Designing a minibinder against a bacterial CopG domain protein

The target is a bacterial ribbon-helix-helix CopG domain-containing protein: MKKEELIASRVPPDLAADLRRLEEVEHLDRSTAVRRLLYSGIREWKLEHAGKLYRENRITLARAAEDAGVPVREMMEYMKREKIPVQYDLEDFEHDLKGIYGRLGTKSSAS

The starting binder has 84 residues: SELKEELIEKLKEIFERHKKNGAPLSPLIIDLKIVLEDRIEEMPETLSKEEVEEIAKEVKKIMKEKLKEFKKAEKERKKKKKKQ

Backbone model:
């Protein structure tokens, strides 16, 4: 049986008050509320981190989507929303078109 | 030919939407790539050689024409912005 890890941190009083309000509104116990917030925050961080590495030419678009745990289409939408320049120029597109036309050609091959 | 016409109309729609929004080249060609890959994957593997060649011909024609128009419009937009 895998053990869950204990994560502990001291938080400022205003953050603690906001957390209690969230627990009351959402009808969640402390553990569930914290885990939900961590999942959401880490998901957003993954998108931001992958987007940064992509902008810095350190990973491809496909790798950025994989690292963020989202489909490529969703990663593209994130990049458009955050105005991250897509490092995909006409030369890249022309190269990809050759592969696309090759795949189209297989649609007529004899069985 | 319904497959060809649907693909061509979708590609034209993508070009017009990005042109209307003043989008740069990169987001346009990414959307074109994605749509082409998706639509071709969905095509049956029983198309005739003639159908495949016709689709390829029309896609190449539209890409050449519309990319040229898009790049020209982008250059004109940048020139006007510099004069402001």
């Amino acid at each position: 049986m895998k053990k869950e890890e204990l994560i502990a941190s001291r938080v400022p009083p205003d953050l603690a008050a906001d957390l209690r309000r969230l627990e009351e509104v959402e009808h969640l116990d402390r553990s569930t509320a914290v885990r939900r917030l961590l999942y959401s925050g880490i998901r957003e961080w993954k998108l931001e981190h992958a987007g940064k590495l992509y902008r810095e030419n350190r990973i491809t678009l496909a790798r950025a989507a994989e690292d963020a745990g989202v489909p490529v289409r969703e990663m593209m939408e994130y990049m458009k929303r955050e105005k991250i320049p897509v490092q995909y120029d006409l030369e890249d597109f022309e190269h990809d078109l050759k592969g696309i036309y090759g795949r189209l050609g297989t649609k007529s091959s004899a069985s | 030919s319904e497959l060809k016409e649907e693909l061509i109309e979708k590609l034209k729609e993508i070009f017009e939407r990005h042109k209307k929004n003043g989008a740069p080249l990169s987001p346009l060609i990414i959307d074109l790539k994605i749509v082409l890959e998706d639509r071709i994957e969905e095509m049956p593997e029983t198309l005739s050689k003639e159908e495949v060649e016709e689709i390829a011909k029309e896609v190449k024609k539209i890409m050449k024409e519309k990319l040229k128009e898009f790049k020209k419009a982008e250059k004109e937009r940048k020139k006007k912005k510099k004069k402001q």

The site is largely helical. The target offers a hydrophobic stretch of Met76, Val86, Tyr88, Phe93, Ile100, Tyr101 and Leu104, along with charged residues such as Asp96, Arg103 and Lys107. The binder covers it with its second and third helices and the loop between them.

All structures and binding outcomes here are computed predictions, and none comes from an assay. Each variant makes substitutions in the running best, which is at first the starting binder.

With methionine in place of Ile29, asparagine in place of Lys49 and proline in place of Val52, does the binder retain less affinity? Yes, it is predicted to retain less. In the second helix, Ile29 lies against the target's Tyr88, Asp89 and Phe93. In the third, Val52 meets target Leu104, Lys107 and Ser108, while Lys49 only grazes Ser108. The variant cannot be placed reliably; proline may disrupt its helix, but its effect is not isolated.

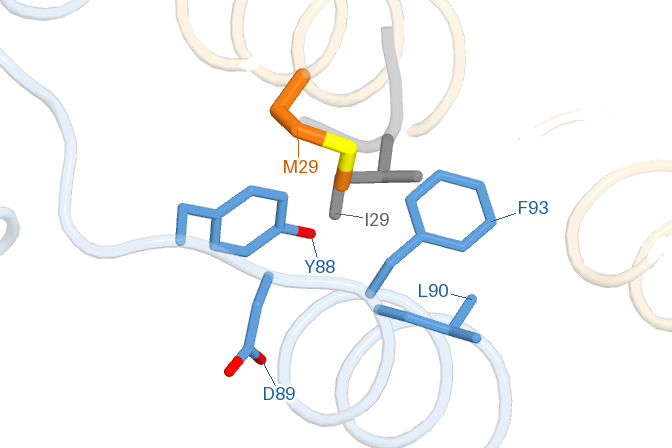
Methionine (new, orange) in place of Ile29 (old, gray), with target Tyr88, Asp89, Leu90 and Phe93 in blue. Each close-up shows one of several predicted models, with close polar atoms joined by dashes; some don't hold up in repeat predictions, and the text doesn't count them.

Do leucine in place of Ile30, isoleucine in place of Asp31 and aspartate in place of Glu37 make a better, worse or equivalent binder? A far worse one, by prediction. The original second-helix residues supply, respectively, packing against target Met76, Val86 and Tyr88, a salt bridge to Lys80, and contact with Ile100. No dependable structure shows which change matters.

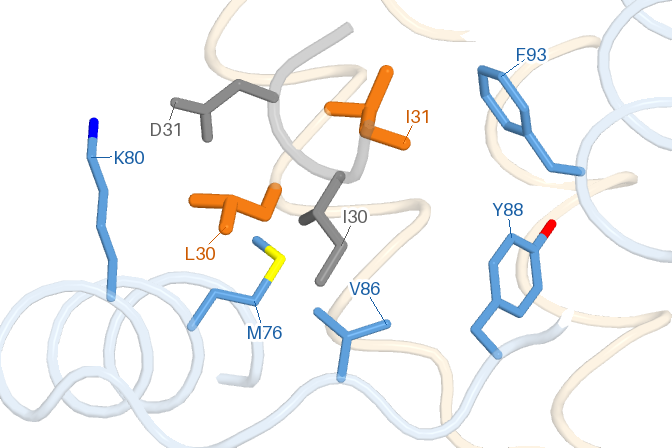
Leucine in place of Ile30 and isoleucine in place of Asp31, with target Met76, Lys80 and Tyr88.

Relative to the running best, is a variant with valine in place of Asp31, glycine in place of Lys49 and leucine in place of Ile55 tighter or looser? Much looser, as modelled. Valine cannot keep the salt bridge to target Lys80, glycine tends to weaken helices, and leucine reshapes a side chain touching target Leu104. Any could contribute, since the variant's placement is uncertain.

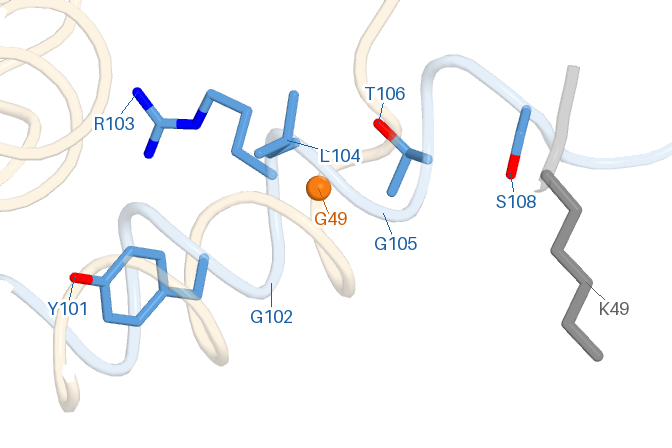
Glycine in place of Lys49, overlaid on the earlier pose, with target Leu104, Gly105 and Ser108.

Is a variant with leucine in place of Ile29 and tyrosine in place of Lys33 going to bind worse? No, it is expected to bind better, and it becomes the running best. Leu29 keeps isoleucine's partners and adds target Leu90. Tyr33 gives up lysine's salt bridge to target Asp96 but still touches that residue and Phe93, and now reaches Arg73, Met76 and Ile100. Broader packing on this hydrophobic surface plausibly outweighs the lost charge pair, though the two substitutions share the credit.

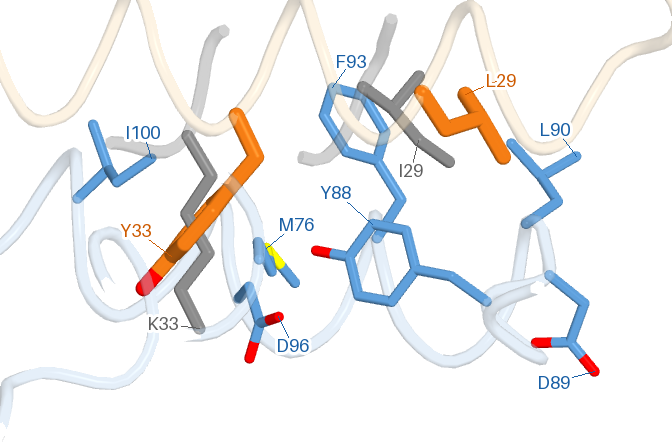
Tyrosine in place of Lys33 and leucine in place of Ile29, with target Leu90, Phe93, Asp96 and Ile100.

True or false: lysine in place of Ile30 and aspartate in place of Glu45 would boost affinity? False; predicted affinity goes down. In the loop, Asp45 gains a salt bridge to target Lys107. However, binder positions 30 and 33 both lose target Met76, and Asp31 loses its bridge to target Lys80. A charge at position 30 may suit its nonpolar surroundings poorly.

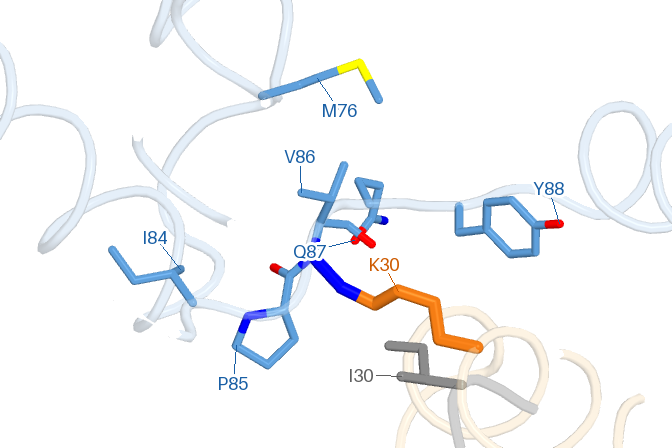
Lysine in place of Ile30, with target Met76, Val86 and Tyr88.

With only aspartate in place of Glu37, does the binder retain less affinity? No, it is computed to hold more, and this becomes the running best. Glutamate rests against target Arg73 and Ile100 and pairs with Arg103. Aspartate, one carbon shorter, keeps that salt bridge, adds a backbone hydrogen bond with Arg103, and both touches Val72 and hydrogen-bonds to its backbone. The binder's Glu41 also pairs with target Arg103. The shorter acid seems to fit more snugly, although Asp31 loses its bridge to target Lys80.

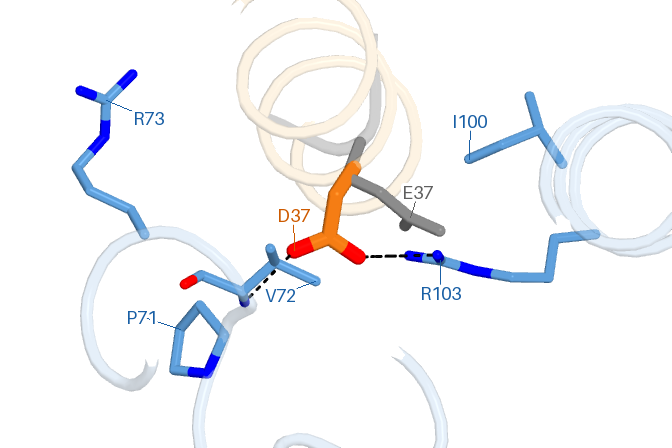
Aspartate in place of Glu37, with target Val72, Arg73, Ile100 and Arg103.

How do phenylalanine in place of Pro44 and glutamine in place of Met63 rate: better, worse or equivalent? Predicted binding is far worse. Phe44 meets target Leu104 and Lys107, where the loop proline made little contact, and Gln63 in the third helix keeps target Phe93 and adds Leu90. Yet Asp37 loses its bond to target Val72. Removing proline's stiffness, or putting an amide against an aromatic patch, may cost more than the new contacts return.

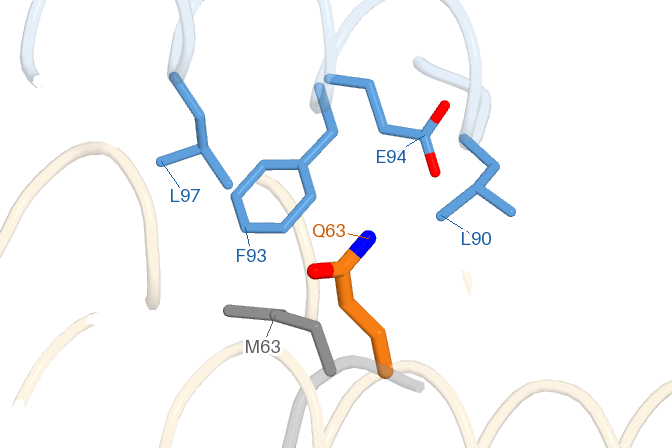
Glutamine in place of Met63, the earlier binder overlaid, with target Leu90, Phe93 and Leu97.

With valine in place of Pro44 and aspartate in place of Glu45, is binding tighter or looser? Looser, the prediction says. Val44 reaches target Leu104 and Lys107, but Asp45 lacks the salt bridge that Glu45 makes with Lys107 in the running best. Asp37 again parts from target Val72, suggesting that loop changes can disturb the neighbouring helix.

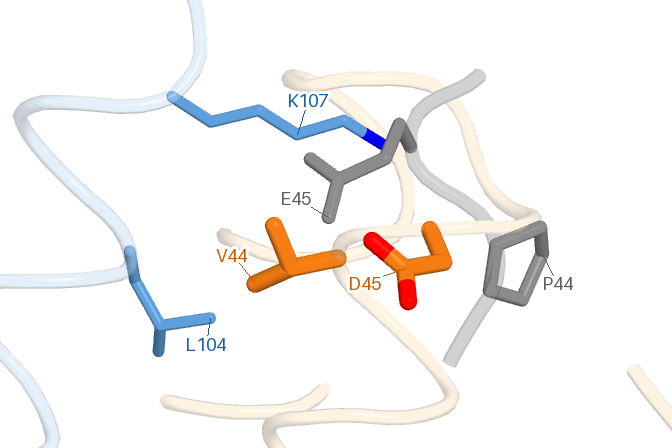
Valine in place of Pro44 and aspartate in place of Glu45, the earlier binder overlaid, with target Leu104 and Lys107.

Will glutamate in place of Leu29, aspartate in place of Glu45 and serine in place of Thr46 worsen binding? Yes, the modelled loss is large, and no reliable complex emerges. Glu45 pairs with target Lys107, which Thr46 only brushes. Leu29 sits among target Tyr88, Asp89, Leu90 and Phe93, where an acid would face both nonpolar rings and a like charge, a plausible but unisolated cause.

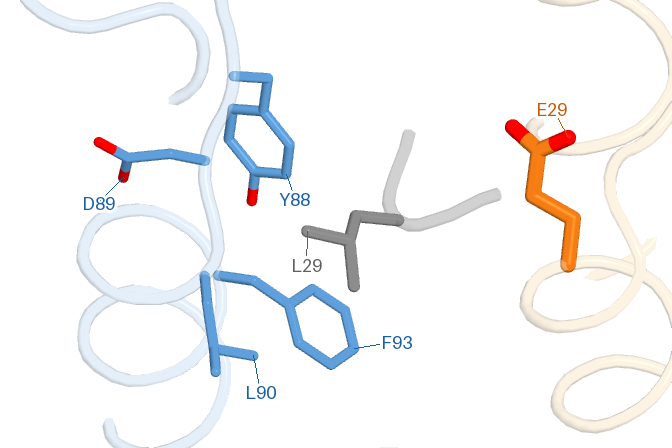
Glutamate in place of Leu29, overlaid on the earlier pose, with target Tyr88, Asp89, Leu90 and Phe93.

True or false: glutamate in place of Lys10, lysine in place of Ser26 and valine in place of Ile34 would raise affinity? True, computed affinity goes up, and all three enter the running best. Position 10, in the first helix, makes no lasting target contact either way. Ser26 hydrogen-bonds to the backbone of target Tyr88, whereas Lys26 bonds to that of Val86 and lies against Tyr88. Val34 keeps target Val72 and Arg73 but releases Met76. Lysine's longer reach may help, though the contributions cannot be separated.

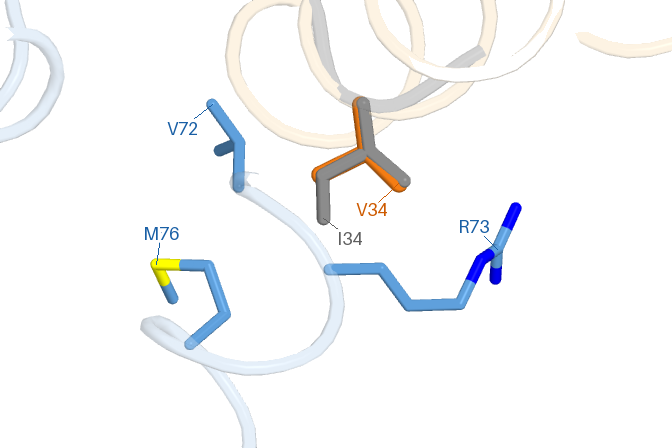
Valine in place of Ile34, with target Val72, Arg73 and Met76.

Does a variant with glutamine in place of Asp37, histidine in place of Glu45 and threonine in place of Val52 retain less affinity? Yes, far less is predicted. His45 leans on target Lys107, and Thr52 keeps valine's partners. Neutral Gln37 loses the hydrogen bond to target Val72, and neither it nor Glu41 forms a salt bridge with target Arg103, which probably matters.

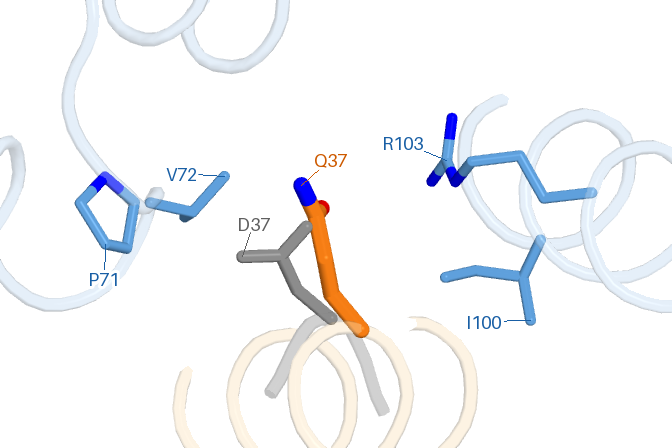
Glutamine in place of Asp37, with target Val72, Ile100 and Arg103.

Does phenylalanine in place of Lys26 give a better, worse or equivalent binder? A far worse one, as computed. The ring touches target Met76, Met79, Lys80, Val86 and Tyr88, but the hydrogen bond to Val86 disappears, and binder residues Leu29, Ile30 and Tyr33 each lose some packing. The bulky ring may shift the helix, so touching more residues need not mean fitting better.

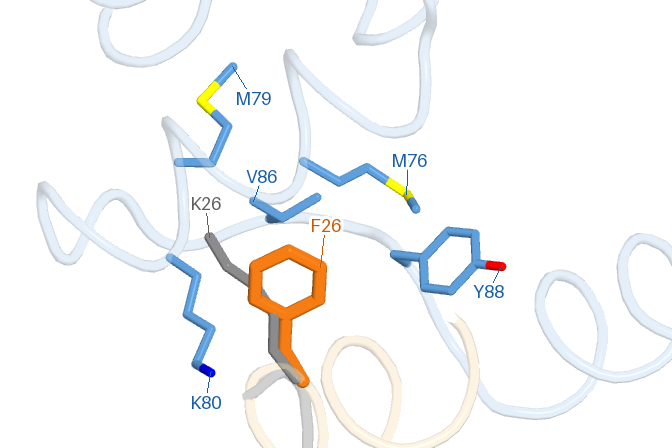
Phenylalanine in place of Lys26, the earlier binder overlaid, with target Met76, Met79, Val86 and Tyr88.

Relative to the running best, does tyrosine in place of Glu45 make binding tighter or looser? Neither; predicted affinity is about level, so Glu45 stays. Glutamate now only skims target Lys107, Ser108 and Ser109, while tyrosine settles against Thr106 and Lys107. Packing at this edge apparently adds little.

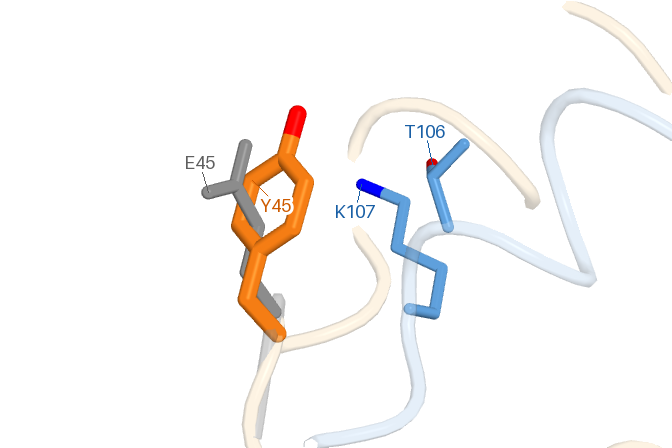
Tyrosine in place of Glu45, with target Thr106 and Lys107.

Is a variant with tryptophan in place of Lys49 going to bind worse? No, it is expected to bind about equally, and Lys49 stays. Either side chain scarcely reaches target Ser108, so the large ring seems to have nothing to grip.

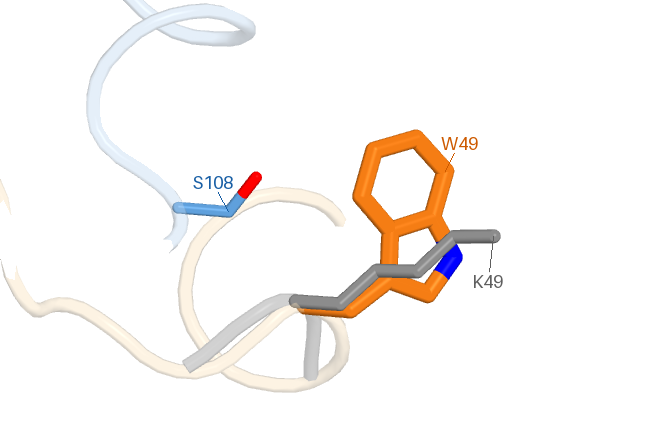
Tryptophan in place of Lys49, with target Ser108.

True or false: histidine in place of Tyr33 and tryptophan in place of both Val34 and Ile40 would boost affinity? False; modelled affinity falls steeply. Tyr33 now nestles among target Ala62, Val72, Tyr88, Phe93, Asp96 and Ile100. Val34 meets target Val72 and Arg73, and Ile40 meets target Ile100, Arg103 and Leu104. A smaller central ring and two bulky additions could spoil this fit, but the variant's geometry is unresolved.

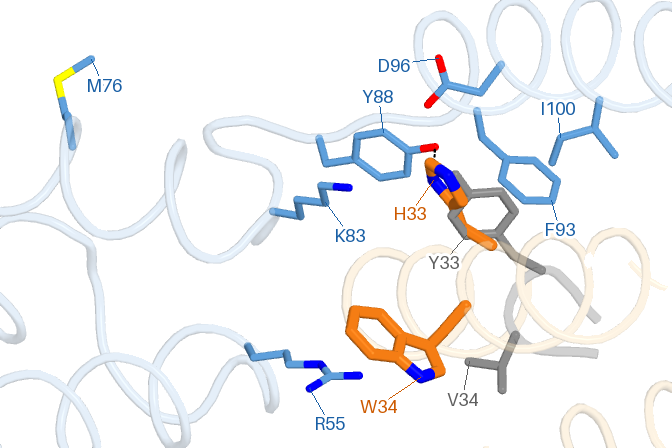
Histidine in place of Tyr33 and tryptophan in place of Val34, with target Met76, Tyr88, Phe93 and Ile100.

With tyrosine in place of Met43, does the binder retain less affinity? Yes, much less, by prediction. In the loop, Met43 lies against target Lys107 and makes a backbone hydrogen bond with it, while tyrosine holds no steady contact. The binder's Thr46 and Leu47 pick up target Gly105 and Leu104, and second-helix contacts slip, suggesting that the ring rearranges the loop.

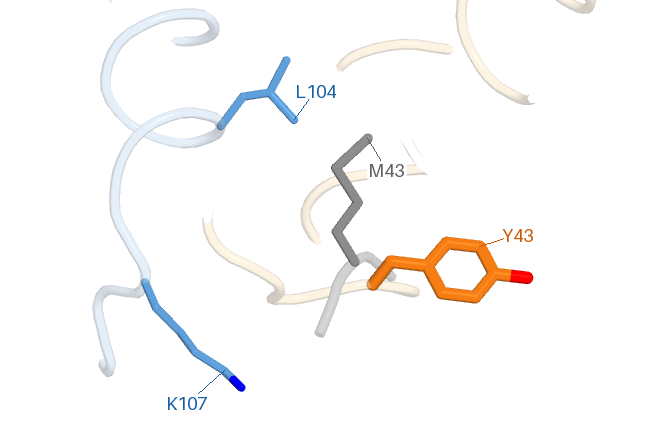
Tyrosine in place of Met43, with target Leu104 and Lys107.

How do asparagine in place of Asp37, isoleucine in place of Met43 and aspartate in place of Glu45 rate: better, worse or equivalent? Computed binding is worse. Asn37 keeps the hydrogen bond to target Val72 but has no charge for Arg103. Ile43 holds target Lys107 and adds Leu104, and Asp45 remains marginal, yet binder Thr46 and Leu47 lose their backbone bonds to Lys107. Either loss could explain the decline.

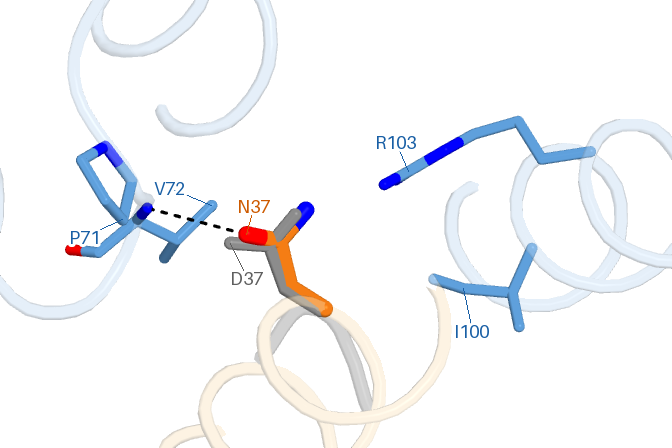
Asparagine in place of Asp37, with target Val72, Ile100 and Arg103.

Is binding tighter or looser with isoleucine in place of Val34, glutamine in place of Met43 and glycine in place of Glu45? Far looser, as modelled. Ile34 trades target Val72 for Met76, and Gly45 gains a backbone bond to target Arg103. Gln43, like tyrosine before it, loses hold of target Lys107, again pointing to a displaced loop.

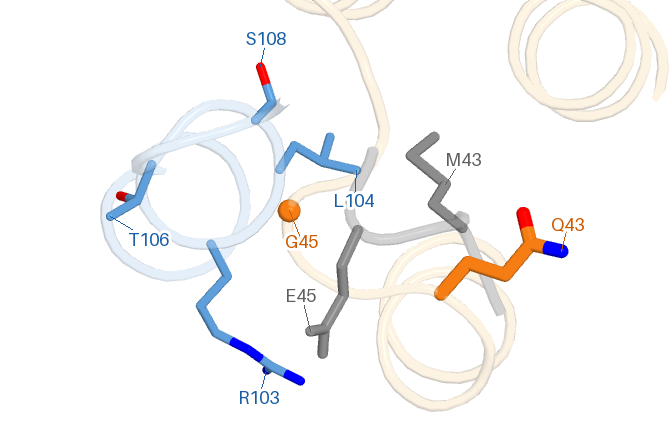
Glutamine in place of Met43 and glycine in place of Glu45, the earlier binder overlaid, with target Arg103 and Leu104.

Will a variant with leucine in place of Val34 and glycine in place of Met63 bind worse? Yes, it is predicted to bind far worse. Leucine adds bulk beside target Val72 and Arg73, while glycine removes a side chain covering target Phe93 and may loosen the third helix. Without a trustworthy structure, the cause stays open.

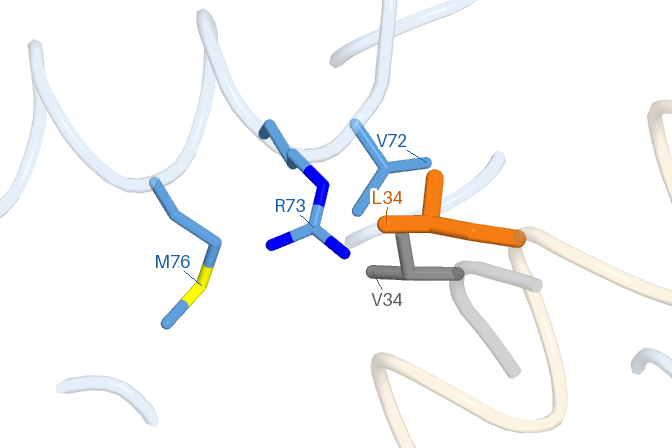
Leucine in place of Val34, with target Val72, Arg73 and Met76.

The best design overall carries Glu10, Lys26, Leu29, Tyr33, Val34 and Asp37. Its interface is confidently modelled, and it is predicted to bind far better than the starting binder.

Its sequence is: SELKEELIEELKEIFERHKKNGAPLKPLLIDLYVVLDDRIEEMPETLSKEEVEEIAKEVKKIMKEKLKEFKKAEKERKKKKKKQ

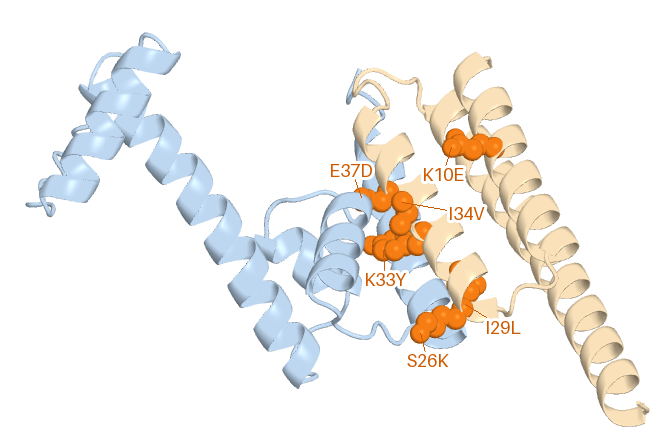
The final complex, with the target pale blue, the binder pale orange and side chains that differ from the start as orange spheres.

The predictions favor a binder whose second helix carries the interface: leucine at 29 and tyrosine at 33 against the target's Tyr88 and Phe93, with modest hydrophobic side chains at 30, 34 and 40. The clearest single gain is aspartate at 37, which joins the backbone of target Val72 to the charge of Arg103. At 26, lysine bonding to the target backbone is strongly preferred to phenylalanine.

They also favor keeping Met43 and Pro44 in the loop that holds target Lys107, and Met63 against target Phe93, although the evidence for 44 and 63 comes from combined substitutions. The aromatic rings tried at 45 and 49 change little. The predictions discourage tyrosine at 43 and, less certainly, charges at 29 or 30, neutral amides at 37, large rings at 34 or 40, and glycine or proline within the third helix.